# Engineering a nanobody against an alphaproteobacterial toxin

The starting design is a 120-residue nanobody set against a largely helical face of a toxin from Alphaproteobacteria. All structures and binding changes described here are computational predictions, not observations. Residues are numbered sequentially along each chain, not by an antibody scheme.

Target: MRLQFLPAARADLDAIFDYTVKQWGLAQAERYLRDMQATCESLRAGRIKGRSAEHVRSGYRKAASGSHMIYFKLADERLIVVRILHQSMDVERHL

Starting design: EVQLAESGGGLVEPGGSLRLSCAASGRIFEEYRFGWGRQAPGKQRELVATIQPNGKTYYVDSVKGRFTISRDNAKNTVYLQMNSLKPEDTAVYYCNALTFDLTLGPIDSWGQGTQVTVSS

In CDR3, Phe100 lies against target Phe5, Leu13, Leu33 and Gln37, Leu98 rests beside it, and Asp108 pairs with target Arg34. In CDR2, Tyr58 covers target Phe17, Asp18 and Val21. Glu31 of CDR1 forms a salt bridge with target Arg10, while framework residues Leu47 and Val60 meet target Glu30 and Leu26, respectively. This design is the first lead.

1. In the presence of Asp101Glu, predicted binding to the target appears enhanced. The CDR3 aspartate only grazes target Leu3, whereas glutamate forms a salt bridge with target Arg10. The extra methylene probably brings the carboxylate within reach. This variant becomes the current lead.

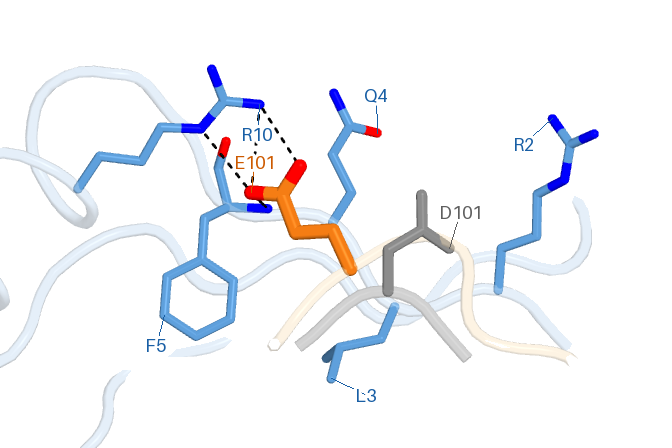
Asp101Glu near target Leu3 and Arg10, with the old side chain gray, the new one orange and target residues blue. Throughout, dashed lines are the polar contacts of just the one model drawn; only those that persist from model to model count as bonds in the text.

2. The Phe100Thr mutant has greatly diminished predicted binding. Threonine hydrogen-bonds to target Arg10 but gives up the ring's packing against target Phe5, Leu13, Leu33 and Gln37. A small polar group evidently cannot replace a large nonpolar one in this hydrophobic patch. The lead is unchanged.

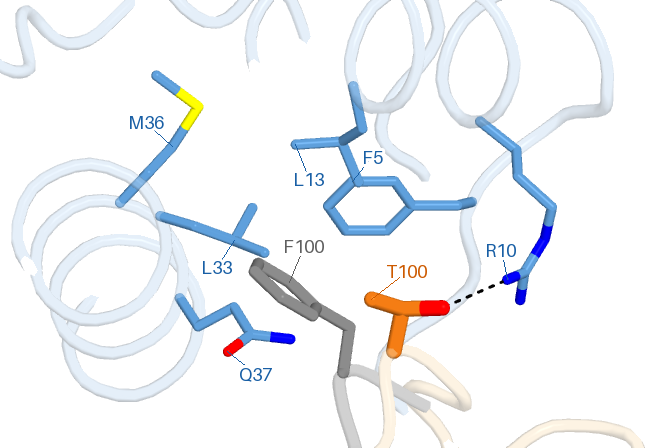
Phe100Thr among target Phe5, Arg10, Leu13, Leu33 and Gln37.

3. The Tyr59Phe/Leu98Arg/Phe100Trp variant's affinity is estimated to be lower than that of the current lead. Arg98 trades packing on target Leu33 for a salt bridge with target Glu30, but sits near the like-charged target Arg34. Trp100 loses target Phe5, and position 59 remains peripheral. Either charge repulsion or a poorer ring fit could be responsible, and the edits are dropped.

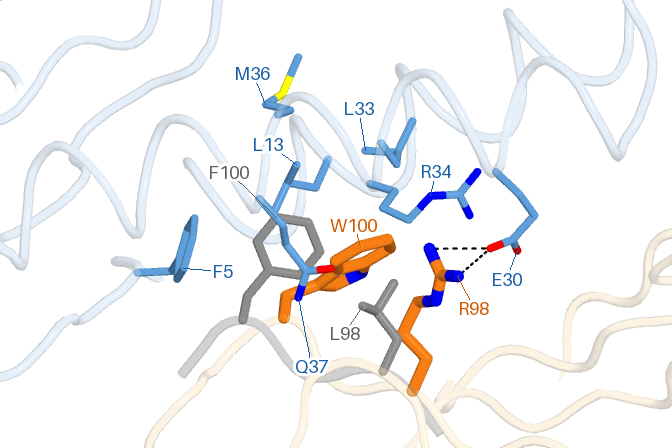
Phe100Trp and Leu98Arg near target Phe5, Glu30, Leu33 and Arg34.

4. Lys56His is predicted to leave the binder about as able to bind the target. The CDR2 lysine pairs with target Asp18 but lies close to target Lys22. Histidine packs against and hydrogen-bonds to Asp18, so the lost salt bridge and relieved repulsion may offset each other. Lys56 stays.

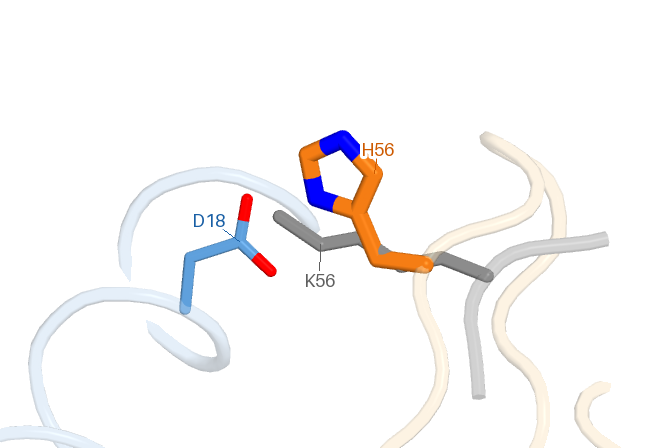
Lys56His beside target Asp18.

5. With Asn54Leu/Tyr58Thr/Tyr59Asn/Leu102Met, computed binding appears sharply diminished. No reliable pose emerges, so the new contacts are unknown. In the lead, Asn54 hydrogen-bonds to target Asp14, Leu102 touches target Arg2, and Tyr58 spans target Phe17, Asp18 and Val21. Losing that broad ring is a plausible but unproven cause. The lead stands.

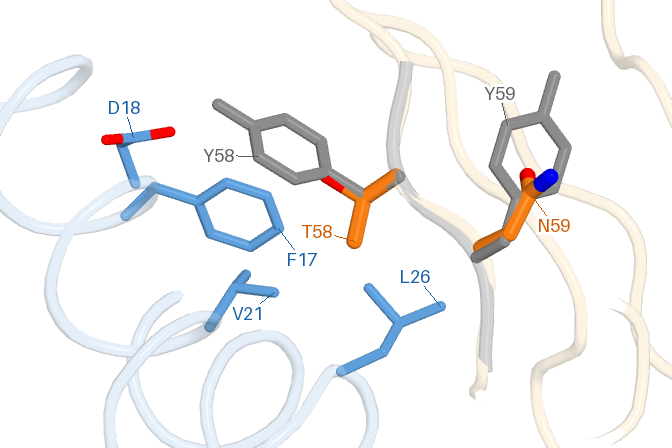
Tyr58Thr and Tyr59Asn, laid onto the earlier pose, near target Phe17, Asp18, Val21 and Leu26.

6. In the Arg33Tyr/Leu102Tyr/Thr103Asp mutant, predicted binding is roughly preserved. Tyr33 hydrogen-bonds to target Asp14, where arginine only brushed target Leu33. Tyr102 leaves target Arg2 to pair backbones with target Leu3, pack against target Glu41 and Arg44, and hydrogen-bond to Glu41. Asp103 forms a salt bridge with Arg2. Gln52 and Ile107 lose some packing, which may offset these additions, and the variant is not adopted.

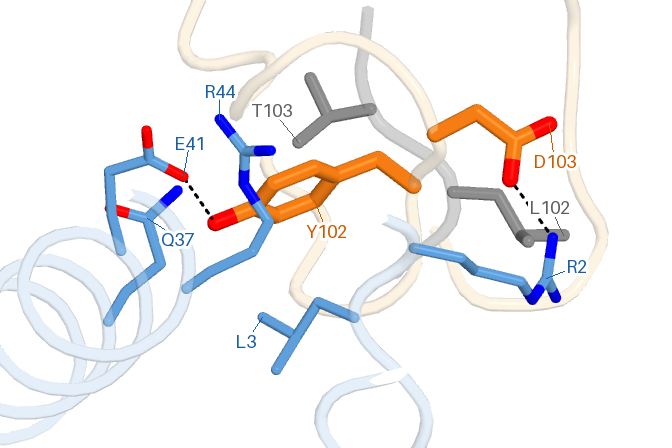
Leu102Tyr and Thr103Asp near target Arg2, Leu3, Glu41 and Arg44.

7. The affinity of Thr50Ser/Tyr58Phe/Thr103Ser is estimated to fall below the current lead's. The binder shifts on the target. Ser50 lacks threonine's packing on target Leu26 and Glu30, while Phe58 leaves target Phe17 and Val21 and has no hydroxyl to offer target Asp18. Ser103 makes no lasting contact. Binder Arg33 gains salt bridges with target Asp14 and Asp18, apparently too little to compensate. The edits are discarded.

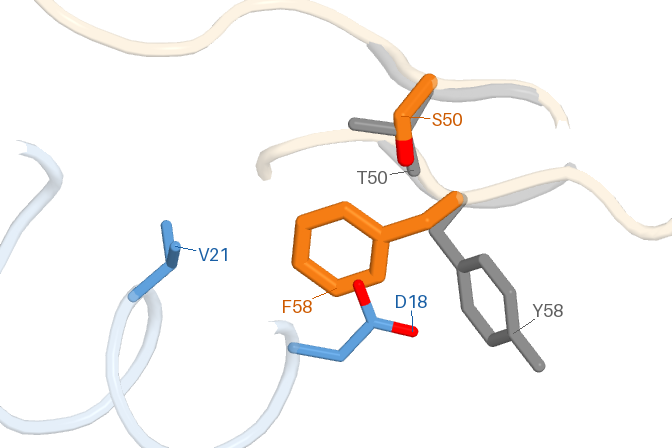
Tyr58Phe and Thr50Ser near target Asp18 and Val21, with the old binder laid onto the new pose.

8. Arg33Ile is predicted to leave the binder less able to bind. Both side chains only skim target Leu33, so local contacts explain little. Elsewhere, the hydrogen bonds from Asn54 to target Asp14 and from Asn96 to target Arg34 disappear, suggesting an indirect effect. The lead is retained.

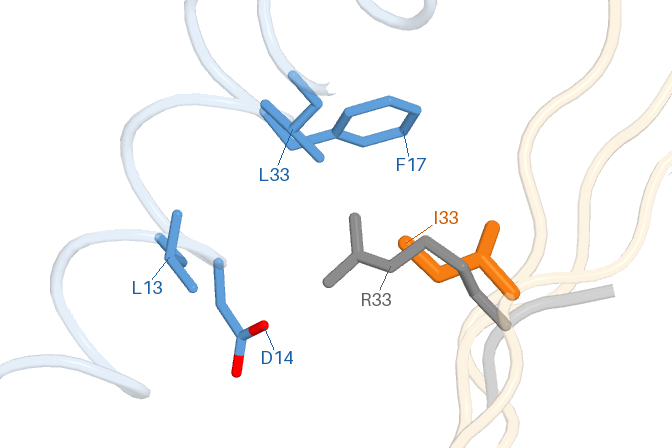
Arg33Ile near target Leu13, Asp14, Phe17 and Leu33.

9. In the presence of Arg33Tyr/Leu102Tyr/Ile107Gly, modelled binding appears enhanced. Tyr33 hydrogen-bonds to the side chain and backbone of target Asp14 and packs against target Phe17 and Leu33. Tyr102 again engages target Leu3, Glu41 and Arg44. Gly107 surrenders isoleucine's contacts with target Gln37 and Glu41. Variant 6 has the same tyrosines, so the difference lies in adding Gly107, keeping Thr103, or both. Glycine may let CDR3 settle more favorably. This variant becomes the current lead.

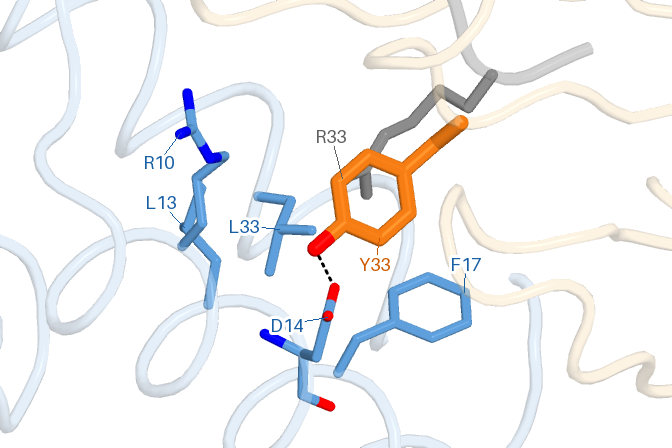
Arg33Tyr near target Leu13, Asp14, Phe17 and Leu33.

10. The binder mutant Glu30Ser has essentially preserved predicted binding. Neither side chain makes steady contact from this CDR1 position, which probably explains the tolerance. The lead keeps its glutamate.

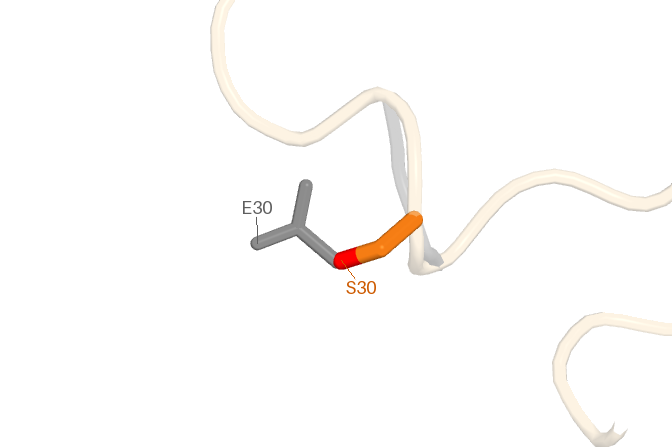
Binder Glu30Ser, with no target residue close enough to be drawn.

11. The Tyr33Leu/Leu98Gln/Leu104Met variant's affinity is estimated to be far lower than that of the current lead. Leucine at binder position 33 cannot hydrogen-bond to target Asp14 and loses target Phe17. Gln98 only brushes the surface that Leu98 covers, around target Leu33, Arg34 and Gln37, and Met104 loses a marginal contact with target Arg44. Weakening two central positions together probably accounts for the drop. None of the edits is kept.

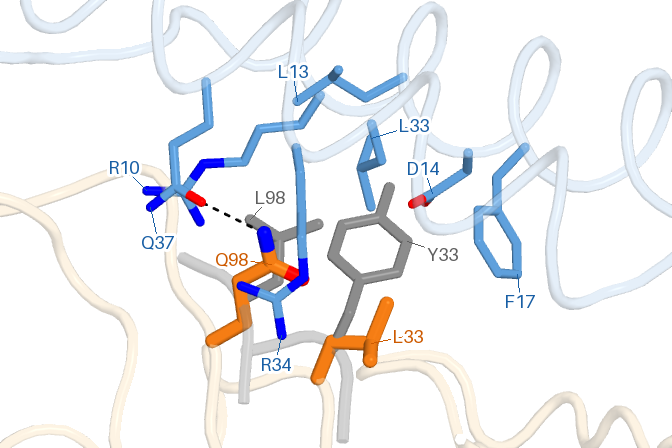
Tyr33Leu and Leu98Gln near target Asp14, Phe17, Leu33, Arg34 and Gln37.

12. Tyr58Leu/Tyr59Arg/Ala97Pro is expected to leave the binder much less able to bind. Its placement on the target is too uncertain to assign contacts. The Tyr58 ring is again removed, and proline may distort CDR3 where the Ala97 backbone hydrogen-bonds to target Arg34. These effects cannot be separated, and the lead is unchanged.

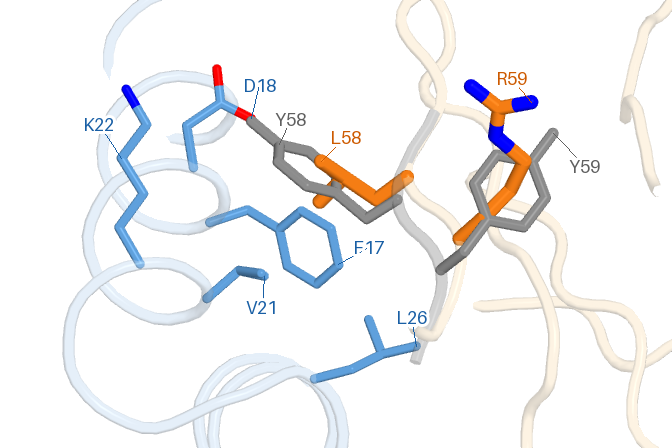
Tyr58Leu and Tyr59Arg near target Phe17, Asp18, Val21 and Leu26.

13. With Thr99Ser, predicted binding appears diminished. The backbone hydrogen bond to target Gln37 survives, but Tyr33 loses target Phe17 and the Asp14 backbone, and Thr50 also leaves Phe17. New contacts form with target Leu13 and Arg34, so the contacts alone do not clearly explain the decline. The lead keeps Thr99.

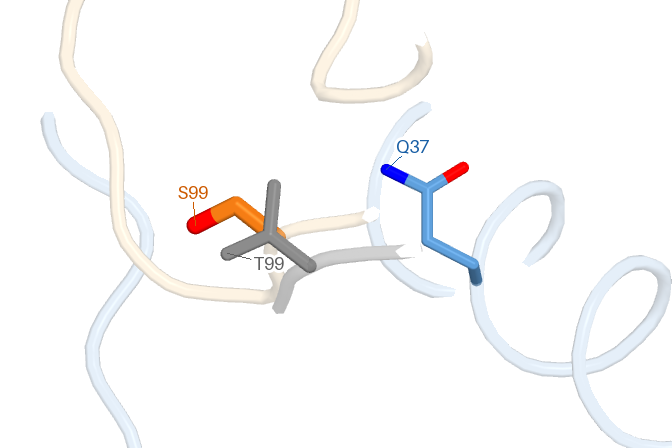
Thr99Ser beside target Gln37.

14. The Tyr59Val/Phe100Thr/Glu101Ser mutant shows greatly diminished computed binding. Thr100 retains target Phe5 and Leu13 but loses target Leu33, Met36 and Gln37. Ser101 gives up salt bridges with target Arg2 and Arg10 and a hydrogen bond to the Phe5 backbone. Neighboring Tyr102 also loosens, while Val59 loses only a glancing contact. The result agrees with variants 1 and 2, and the edits are dropped.

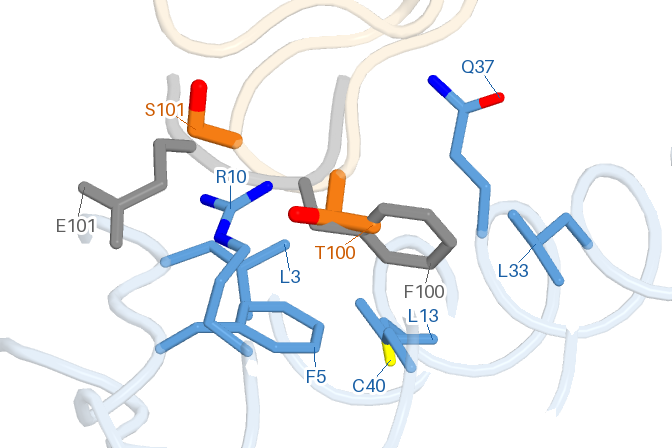
Phe100Thr and Glu101Ser near target Leu3, Phe5, Arg10, Leu13 and Leu33.

15. The Asn54Ile variant's affinity is estimated to be close to the current lead's. In this lead, Asn54 merely grazes target Asp14, and isoleucine does the same, so there seems to be little to lose. Asn54 stays.

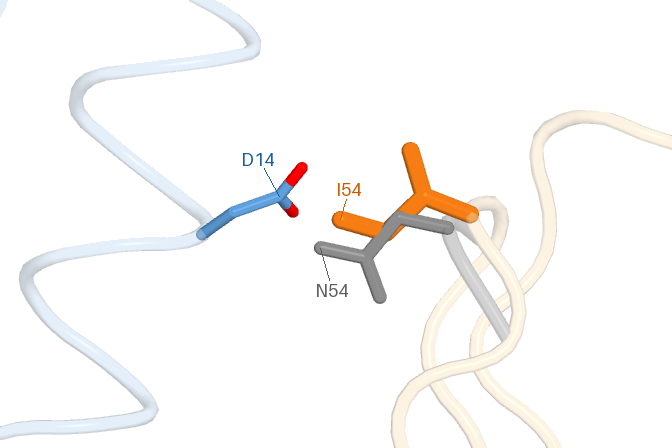
Asn54Ile beside target Asp14.

16. Glu31Arg/Tyr32Ile/Gln52Leu/Thr99Ser is predicted to leave the binder better able to bind. Leu52 packs on target Asp14 as well as Phe17, and its nonpolar side chain may suit that aromatic surface. Ile32 makes no steady contact, and Ser99 keeps the backbone bond to target Gln37. Elsewhere, Tyr102 gains a hydrogen bond to Gln37 and Asp108 pairs with target Arg34. Arg31 still packs on target Arg10 but replaces a salt bridge with like charges, and Thr99Ser is unfavorable alone, so the gain can be assigned only to the combination. It becomes the current lead.

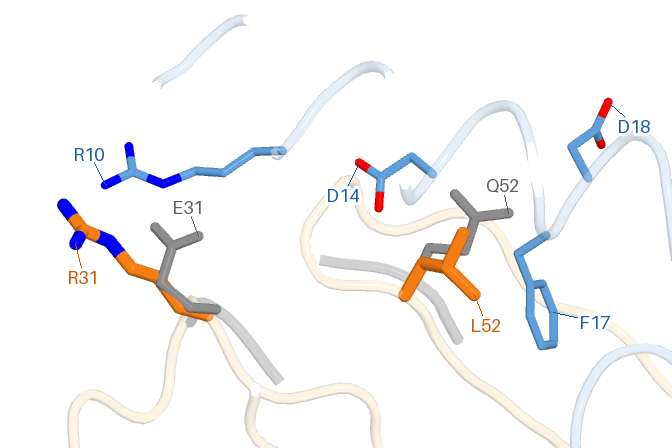
Gln52Leu and Glu31Arg near target Arg10, Asp14 and Phe17.

17. In the presence of Tyr33Val/Tyr59Asn/Phe100Gly/Asp108Tyr, predicted binding appears greatly diminished. Val33 loses target Leu13 and Asp14, while Gly100 vacates the hydrophobic patch, offering only a backbone hydrogen bond to target Gln37. Tyr108 exchanges the salt bridge with target Arg34 for packing and a hydrogen bond to target Glu30. Asn59 remains peripheral. Removing two central rings is the likeliest cause, and the lead stands.

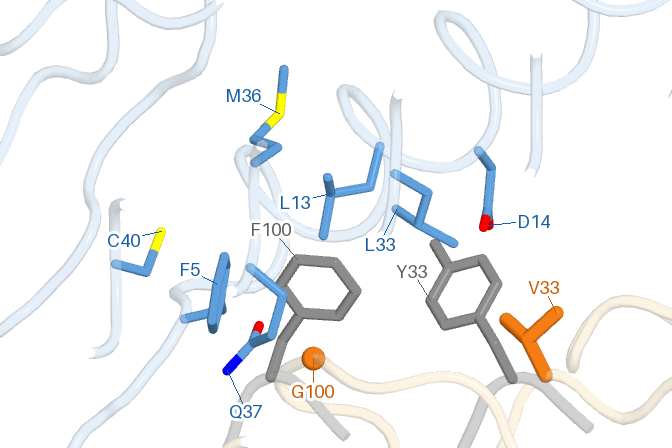
Phe100Gly and Tyr33Val near target Phe5, Leu13, Asp14, Leu33 and Gln37.

The best design overall is variant 16, carrying Glu31Arg/Tyr32Ile/Arg33Tyr/Gln52Leu/Thr99Ser/Asp101Glu/Leu102Tyr/Ile107Gly. Its interface is modelled with confidence, and it is predicted to bind far better than the starting design.

Final design: EVQLAESGGGLVEPGGSLRLSCAASGRIFERIYFGWGRQAPGKQRELVATILPNGKTYYVDSVKGRFTISRDNAKNTVYLQMNSLKPEDTAVYYCNALSFEYTLGPGDSWGQGTQVTVSS

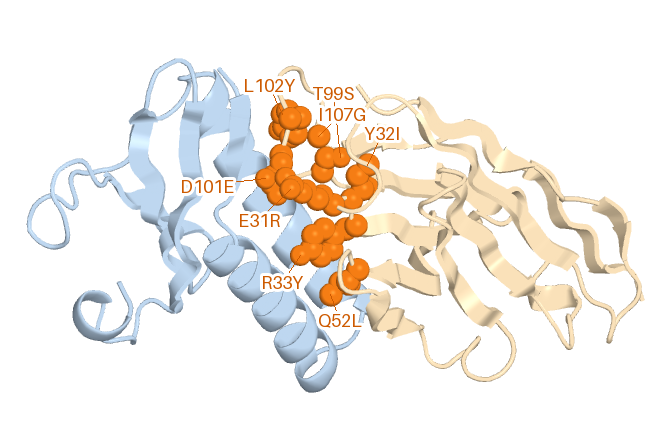
The final complex, with the target pale blue, the binder pale orange and side chains that differ from the start as orange spheres.

For this target, the predictions favor phenylalanine at binder position 100, filling the patch around target Phe5, Leu13, Leu33 and Met36, with a nonpolar Leu98 alongside and a glutamate at 101 long enough to reach target Arg10. They also favor tyrosines, which both pack and hydrogen-bond: at 33 against target Asp14, at 58 against target Phe17, Asp18 and Val21, and at 102 against target Leu3 and Glu41. Support for these tyrosines and Leu98, as for Leu52 and Gly107, comes largely from combined edits. Binder positions 30, 54 and 56 tolerate the single edits tried. The changes to avoid are a small residue at 100, an aliphatic one at 33, loss of Tyr58, and trading central packing for an isolated polar contact.